Side-chain replacements in a minibinder against SdhE

Target, the FAD assembly factor SdhE from Pasteurellaceae: MAEYHKFRLEWDCRRGMLELDKVIMPFFQQHFDHLDDAQKATFVRLLAATDLQLFSWFFNRTPAPDLELQQMVDYIQEKLSN

Starting binder, 78 residues: SILEEKEAEFKRLKDETLSLVKQDDPAALDKLEELLGTMQEIKALLFVEPENFARILSVEAQFNSTKGKVFDKLEANQ

The predicted pose of the binder on its target:
Amino acid sequence: MAEYHKFRLEWDCRRGMLELDKVIMPFFQQHFDHLDDAQKATFVRLLAATDLQLFSWFFNRTPAPDLELQQMVDYIQEKLSN
Amino acid sequence: SILEEKEAEFKRLKDETLSLVKQDDPAALDKLEELLGTMQEIKALLFVEPENFARILSVEAQFNSTKGKVFDKLEANQ
């Protein structure tokens, strides 16, 4: 059950844009398990956005619709900027 | 055009994936992988111009619907 849920979530990390695939999947593989429950829920909510929305938040400096999503976008960028 | 060829390929792969889901055939997941790749190619061709954003959203929605059906079937078989 938990293994299958994570497998489905892994598929949700695979996007239709190269730039997103370089960010989202590596973050999931390297950091998702270390997130607390609230952060995991925010990450899952982030994956429900369209590729165009994600692209605008990550790369076109468009604010996410709420603080929790914006904090997650910023955290993802911080963790993968190294 | 290359875009028309890829869109036709996407439709074929989607129909095959959905047929495999209906047959309860685990090969549906392999077909979904091919469908993802074709969607990525279509989006790369469309992303250049803002007038194509509705088409990008459409192919993405079709992929996500198909993916949902594949995983709903797989989870039901658990």

The target site comprises a helical face bearing Y4, F7, R8, W11 and D12, a loop from R14 to M17 followed by L18 and D21, and a patch of A49, T50, D51, L52 and F55. The binder meets it with helices 2 and 3. All structures and binding effects are computed, not measured. Each step modifies the running best, initially the starting binder, and every replacement is in the binder.

1. When introduced into this binder, L57D+F71L+D72E improves predicted binding and gives a new running best. L71 covers target F7, R8 and W11, as the phenylalanine did. D57 only grazes target T50 and L52, where leucine rested, and E72 gives up the salt bridge to target R8. These mostly diminished contacts do not explain the gain.

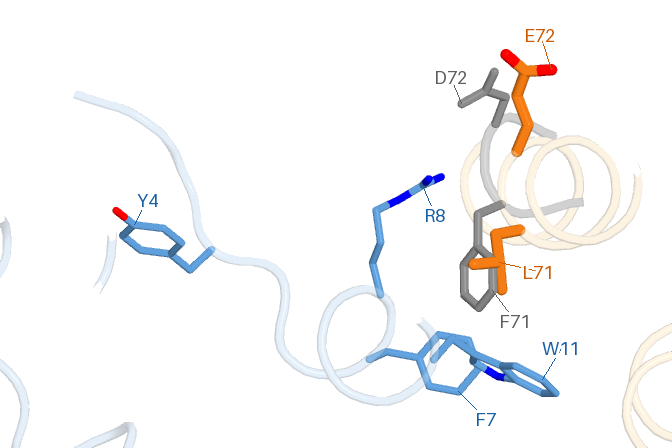
F71L and D72E near target Y4, F7, R8 and W11, with old side chains gray, new ones orange and target residues blue. Each close-up shows one of several predicted models, with close polar atoms joined by dashes; some don't hold up in repeat predictions, and the text doesn't count them.

2. There is reason to expect that D15E+E33D+E60Q+L71F makes binding much weaker. Binder position 15 stays outside the interface, and F71 keeps the leucine's partners. D33 retains the salt bridge to target R14 but leaves W11. Q60 removes a like-charge pairing with target D51, yet loses the hydrogen bond to its backbone, which may matter more. The set is dropped.

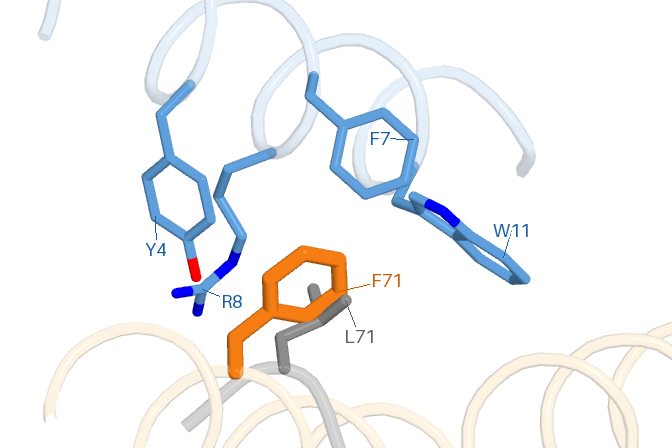
L71F beside target Y4, F7, R8 and W11.

3. Predicted affinity after Q40E+F53Y+E60N+E75Q stands far below that of the running best. Q40 hydrogen-bonds to target D21 and the R15 backbone; E40 loses both bonds and sets a negative charge beside D21, a likely penalty. N60 bonds to target D51 but leaves T50, and Q75 exchanges the salt bridge to target R8 for contact with Y4. Y53 still meets target L52. None is kept.

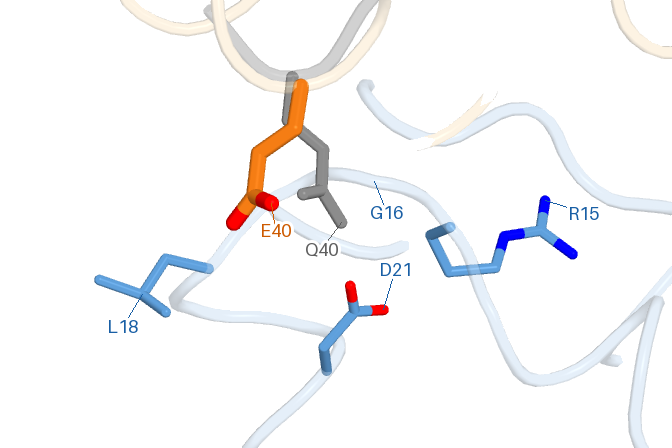
Q40E with target R15, G16, L18 and D21.

4. The thing to know about M39F+I42T+K43V+E72D is that it strengthens the modelled interaction, and this design becomes the running best. F39 lies against target G16, which methionine only brushed. V43 forfeits the salt bridge to target D51 but touches M17 as well as G16. Glycine leaves the backbone exposed, so close nonpolar cover plausibly suits this loop. D72 restores the bridge to target R8, while position 42 stays off the target. Binder E60 also gains a bridge to target R15, and Q40 reaches target L18. No single replacement can be credited.

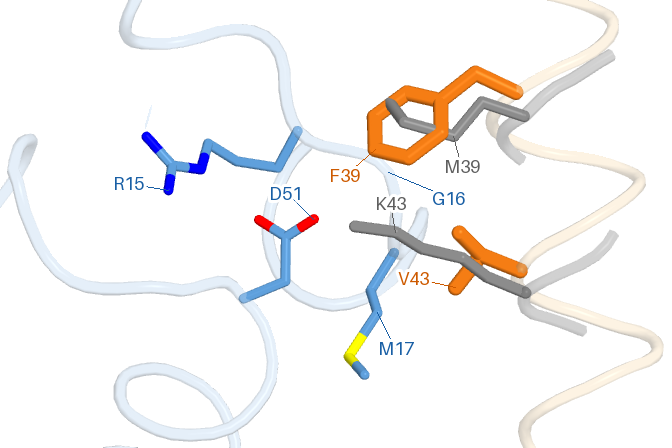
K43V and M39F near target R15, G16, M17 and D51.

5. Once introduced, L36W+F39L+E60K severely impairs predicted binding. W36 keeps the contact with target R14 and adds a hydrogen bond to D21, while L39 still covers target G16. K60 pairs with target D51 and bonds to the R15 backbone, but faces R15 with a like charge where glutamate formed a salt bridge. That reversal, and the loss of binder Q40's bond to the same backbone, may outweigh the additions. The running best is unchanged.

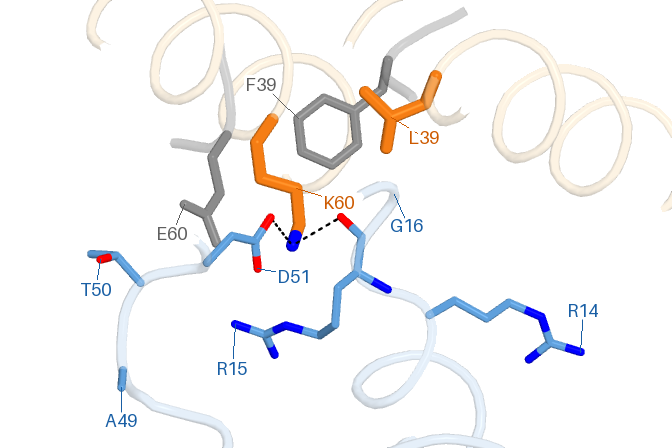
E60K and F39L near target R14, R15, G16, T50 and D51.

6. E33D+F53W+Q78A can be expected to make binding neither stronger nor weaker, and is not adopted. D33 holds the bridge to target R14 without glutamate's contact with W11, and W53 takes over the contact with target L52. A78 lets go of target Y4, which gains a backbone hydrogen bond with binder E75. The two lost contacts appear dispensable here.

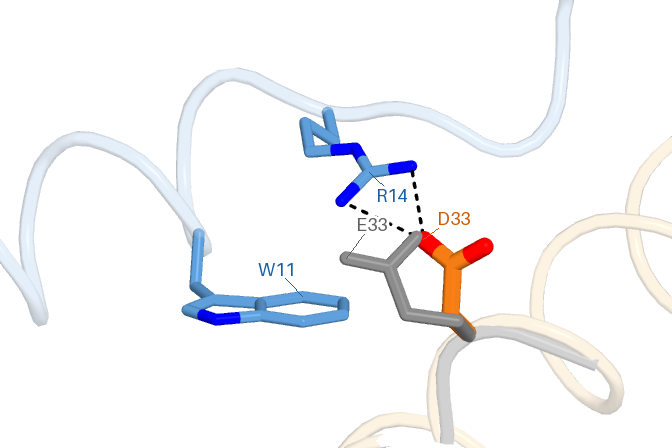
E33D beside target W11 and R14.

7. Computed affinity after L32Y+F47Y+D72A falls far below that of the running best, which stays. Y32 still meets target W11, and Y47 still meets target M17, L52 and F55, but each brings a hydroxyl to a nonpolar contact where it may be hard to accommodate. A72 cannot bridge to target R8. Binder L29 and E33 also slip off target F7 and W11, respectively, as V70 and L74 move onto W11.

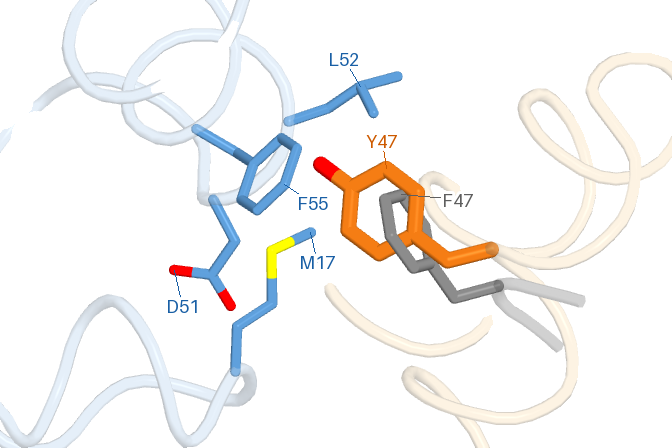
F47Y among target M17, D51, L52 and F55.

8. L32S+F53Y+K67F greatly weakens the predicted interaction and is discarded. The small, polar S32 no longer reaches target W11. F67 keeps lysine's contact with that ring but cannot pair with target D12, and Y53 stays against target L52. Binder E33 also loses both target W11 and R14, suggesting that the arrangement around the tryptophan is disturbed.

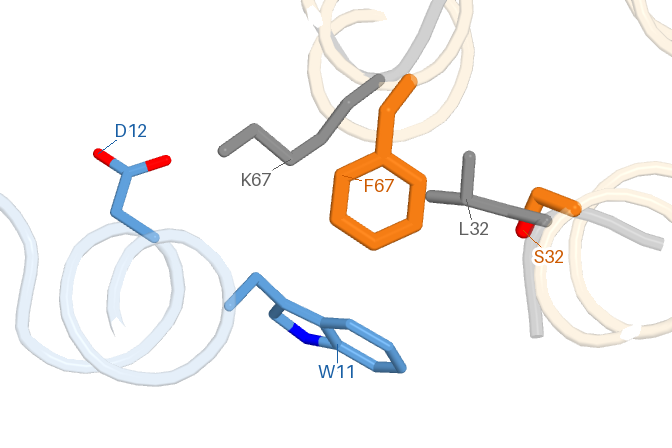
K67F and L32S near target W11 and D12.

9. In this binder, L32F+E33S+Q40L+E60A sharply impairs predicted binding. F32 remains against target W11, but S33 and A60 leave the interface, taking with them the bridges to target R14 and R15 and the bond to the D51 backbone. L40 touches target G16 and M17 but lacks glutamine's hydrogen-bonding amide. Stripping polar partners from this charged region is a likely cause, and the set is dropped.

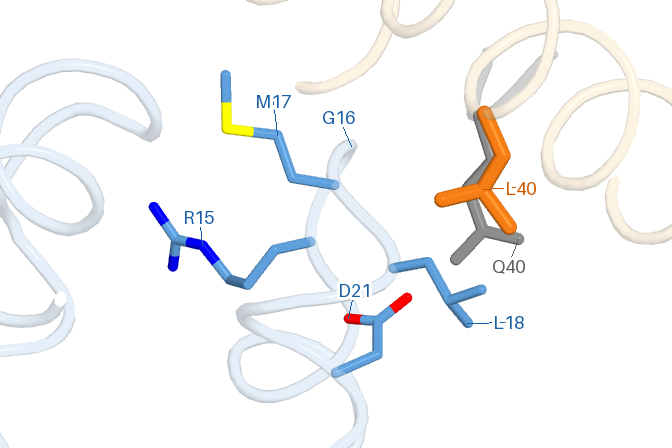
Q40L with target R15, G16, M17, L18 and D21.

10. There is reason to expect that L29F+L36E+F47Y makes binding much weaker, so the running best stands. In that design, L29 contacts target F7 and W11, L36 contacts target R14, and F47 contacts target M17, L52 and F55. The variant cannot be placed reliably on the target, so its contacts offer no explanation.

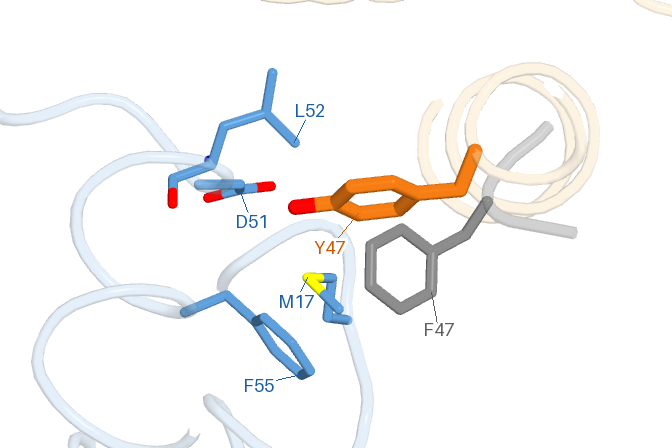
F47Y with target M17, D51, L52 and F55.

11. Predicted affinity after T38V+V48T+L71F stands level with that of the running best, which is retained. Positions 38 and 48 make no lasting target contact before or after. F71 covers target F7, R8 and W11 like leucine, though without the backbone hydrogen bond to Y4. This tolerance suggests that L71F was not the main liability in step 2.

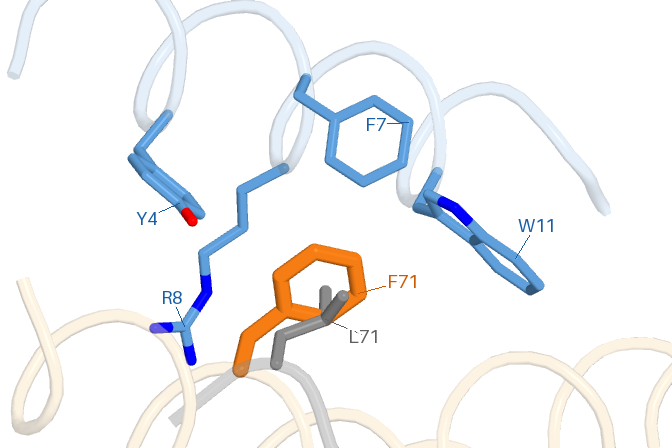
L71F against target Y4, F7, R8 and W11.

12. The thing to know about K67G+L74Y+E75D is that it weakens the modelled interaction; it is not kept. G67 has no side chain to lie along target W11 or pair with D12, and glycine can also destabilize a helix. Y74 loses leucine's faint touch on target Y4 and F7. D75 keeps the bridge to target R8 but leaves Y4. With binder L29 also off target F7 and W11, thinner cover of the aromatic face may account for the decline.

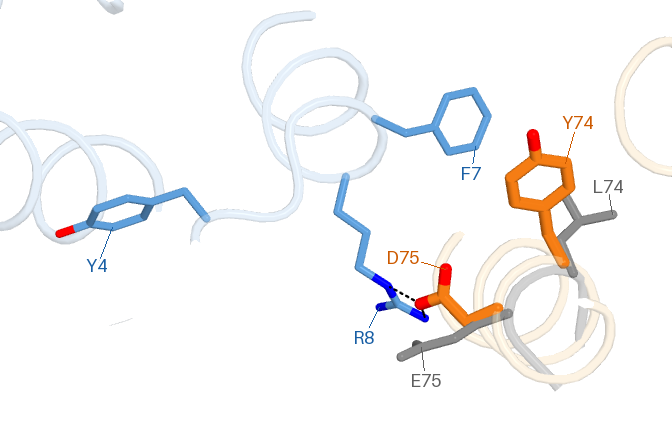
E75D and L74Y near target Y4, F7 and R8.

13. When introduced, L32F+L71K+E75M severely impairs predicted binding and is set aside. No dependable complex emerges, so the new contacts are unknown. L32F enlarges a neighbor of target W11, L71K puts a positive charge where leucine met target F7, R8 and W11, and E75M removes an acidic partner of R8. The last two would plausibly make this arginine harder to accommodate.

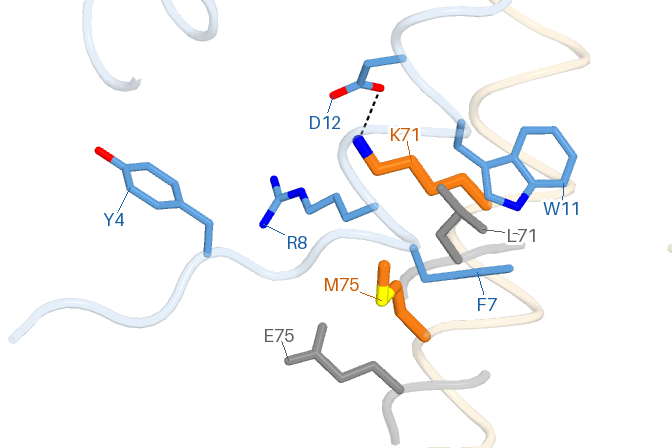
L71K and E75M with target Y4, F7, R8, W11 and D12.

14. I2E+L71M+L74I is expected to make binding neither stronger nor weaker, and the running best stays. Binder position 2 lies away from the target. M71 reproduces leucine's contacts, including the backbone bond to target Y4, and I74 sits more firmly against Y4. Flexible, nonpolar methionine seems an adequate substitute at 71.

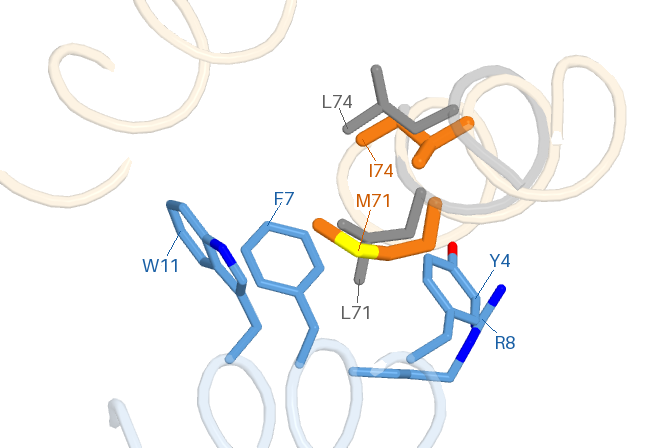
L71M and L74I beside target Y4, F7, R8 and W11.

15. Computed affinity after E33K+L36E+K67F stands far below that of the running best, and the set is dropped. The variant's position on the target is uncertain. Chemically, E33K turns the partner of target R14 into a like charge, L36E replaces a nonpolar contact with that arginine, and K67F removes the partner of target D12. Any of these could contribute.

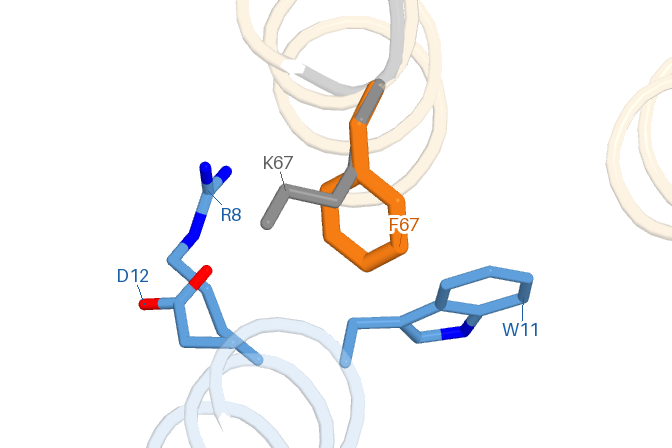
K67F near target R8, W11 and D12, with the variant superimposed on the earlier design's pose.

16. D57S+L71R+Q78A greatly weakens the predicted interaction and is not carried forward. S57, like aspartate, is marginal to target L52, and A78 releases target Y4, a loss tolerated in step 6. R71 abandons target F7 and W11 and lies against the like-charged R8, whose bridge to binder D72 disappears. L71R is therefore the likeliest cause, although it is not isolated.

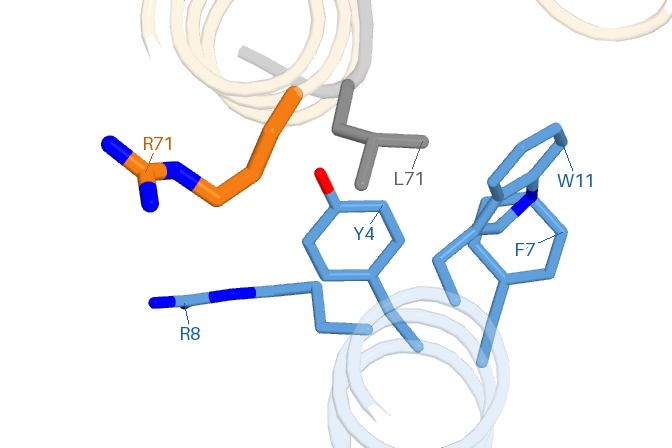
L71R with target Y4, F7, R8 and W11.

17. In this binder, F53Y+G68Y+L74M has no appreciable effect on predicted binding. Y53 preserves the contact with target L52. Y68 lies against target R8 and D12 and hydrogen-bonds to D12, where glycine only skimmed R8, and M74 settles against target F7. The contacts do not explain why these additions bring no gain. The running best stays.

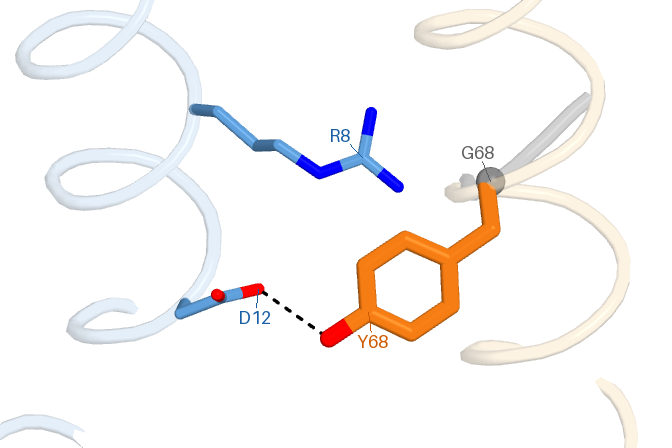
G68Y beside target R8 and D12.

18. There is reason to expect that L36D+Q40Y+D57M makes binding weaker, and it is discarded. D36 turns leucine's contact with target R14 into a salt bridge and touches W11, while M57 gains firmer contact with target L52. Y40 spreads over target G16, M17 and L18 but loses glutamine's bonds to the R15 backbone and D21. The added contacts apparently fail to compensate.

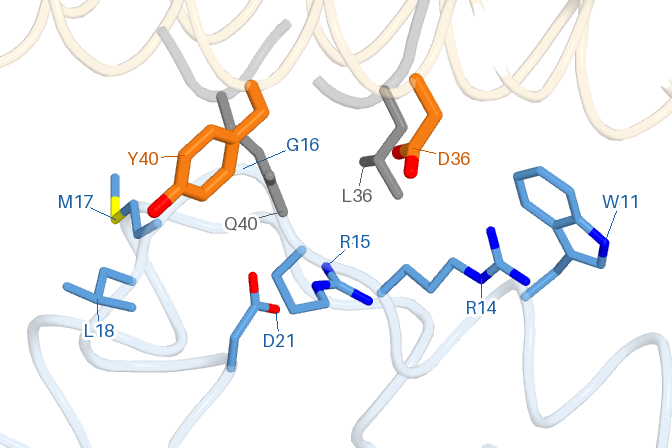
Q40Y and L36D near target W11, R14, R15, G16 and D21.

19. Predicted affinity after F47P+F53M+E60M+L71Y stands far below that of the running best. P47 vacates target M17, L52 and F55, and proline may distort helix 2. M60 stays near target T50 and D51 but loses the R15 bridge and the bond to the D51 backbone. M53 still meets target L52, and Y71 still covers target F7, R8 and W11, pointing to positions 47 and 60 as the likelier causes. None is kept.

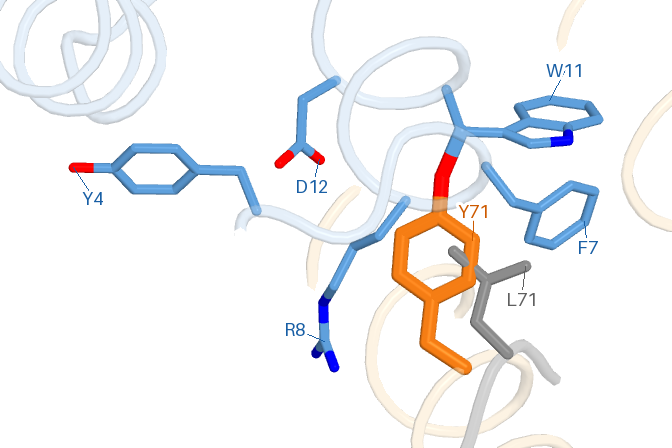
L71Y with target Y4, F7, R8, W11 and D12.

The best design overall is that of step 4. It differs from the start by M39F+I42T+K43V+L57D+F71L, position 72 having returned to aspartate. It is predicted to bind far better than the starting binder, with a confidently modelled interface.

Final binder: SILEEKEAEFKRLKDETLSLVKQDDPAALDKLEELLGTFQETVALLFVEPENFARIDSVEAQFNSTKGKVLDKLEANQ

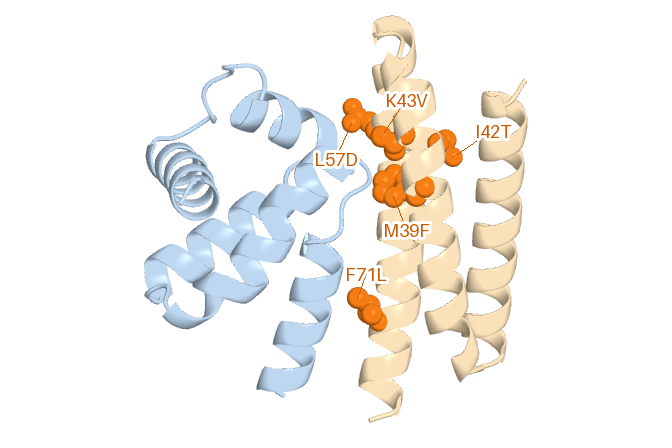
The final complex, with the target pale blue, the binder pale orange and side chains that differ from the start as orange spheres.

The predictions favor nonpolar cover for the target's F7 and W11, supplied by binder L29, L32 and L71, with phenylalanine or methionine also tolerated at 71. They favor F47 against target M17, L52 and F55, and F39 and V43 over the target loop at G16. Around these contacts, the preferred charges complement the target: an acid at 33 for R14, with L36 alongside, K67 for D12, and D72 and E75 for R8. Binder Q40 bonds to the target's R15 backbone and D21, while binder E60 pairs with target R15 and bonds to the D51 backbone, despite the nearby like charge.

Every set that replaces binder L32, L36, Q40, F47, E60 or K67 is predicted to bind worse, although the replacements come in groups and individual blame remains an inference. The predictions also disfavor a positive charge at 33, 60 or 71 and a negative one at 40, each beside a like charge on the target. Binder positions 53, 74 and 78 appear more permissive, and extra contacts alone do not ensure better predicted binding.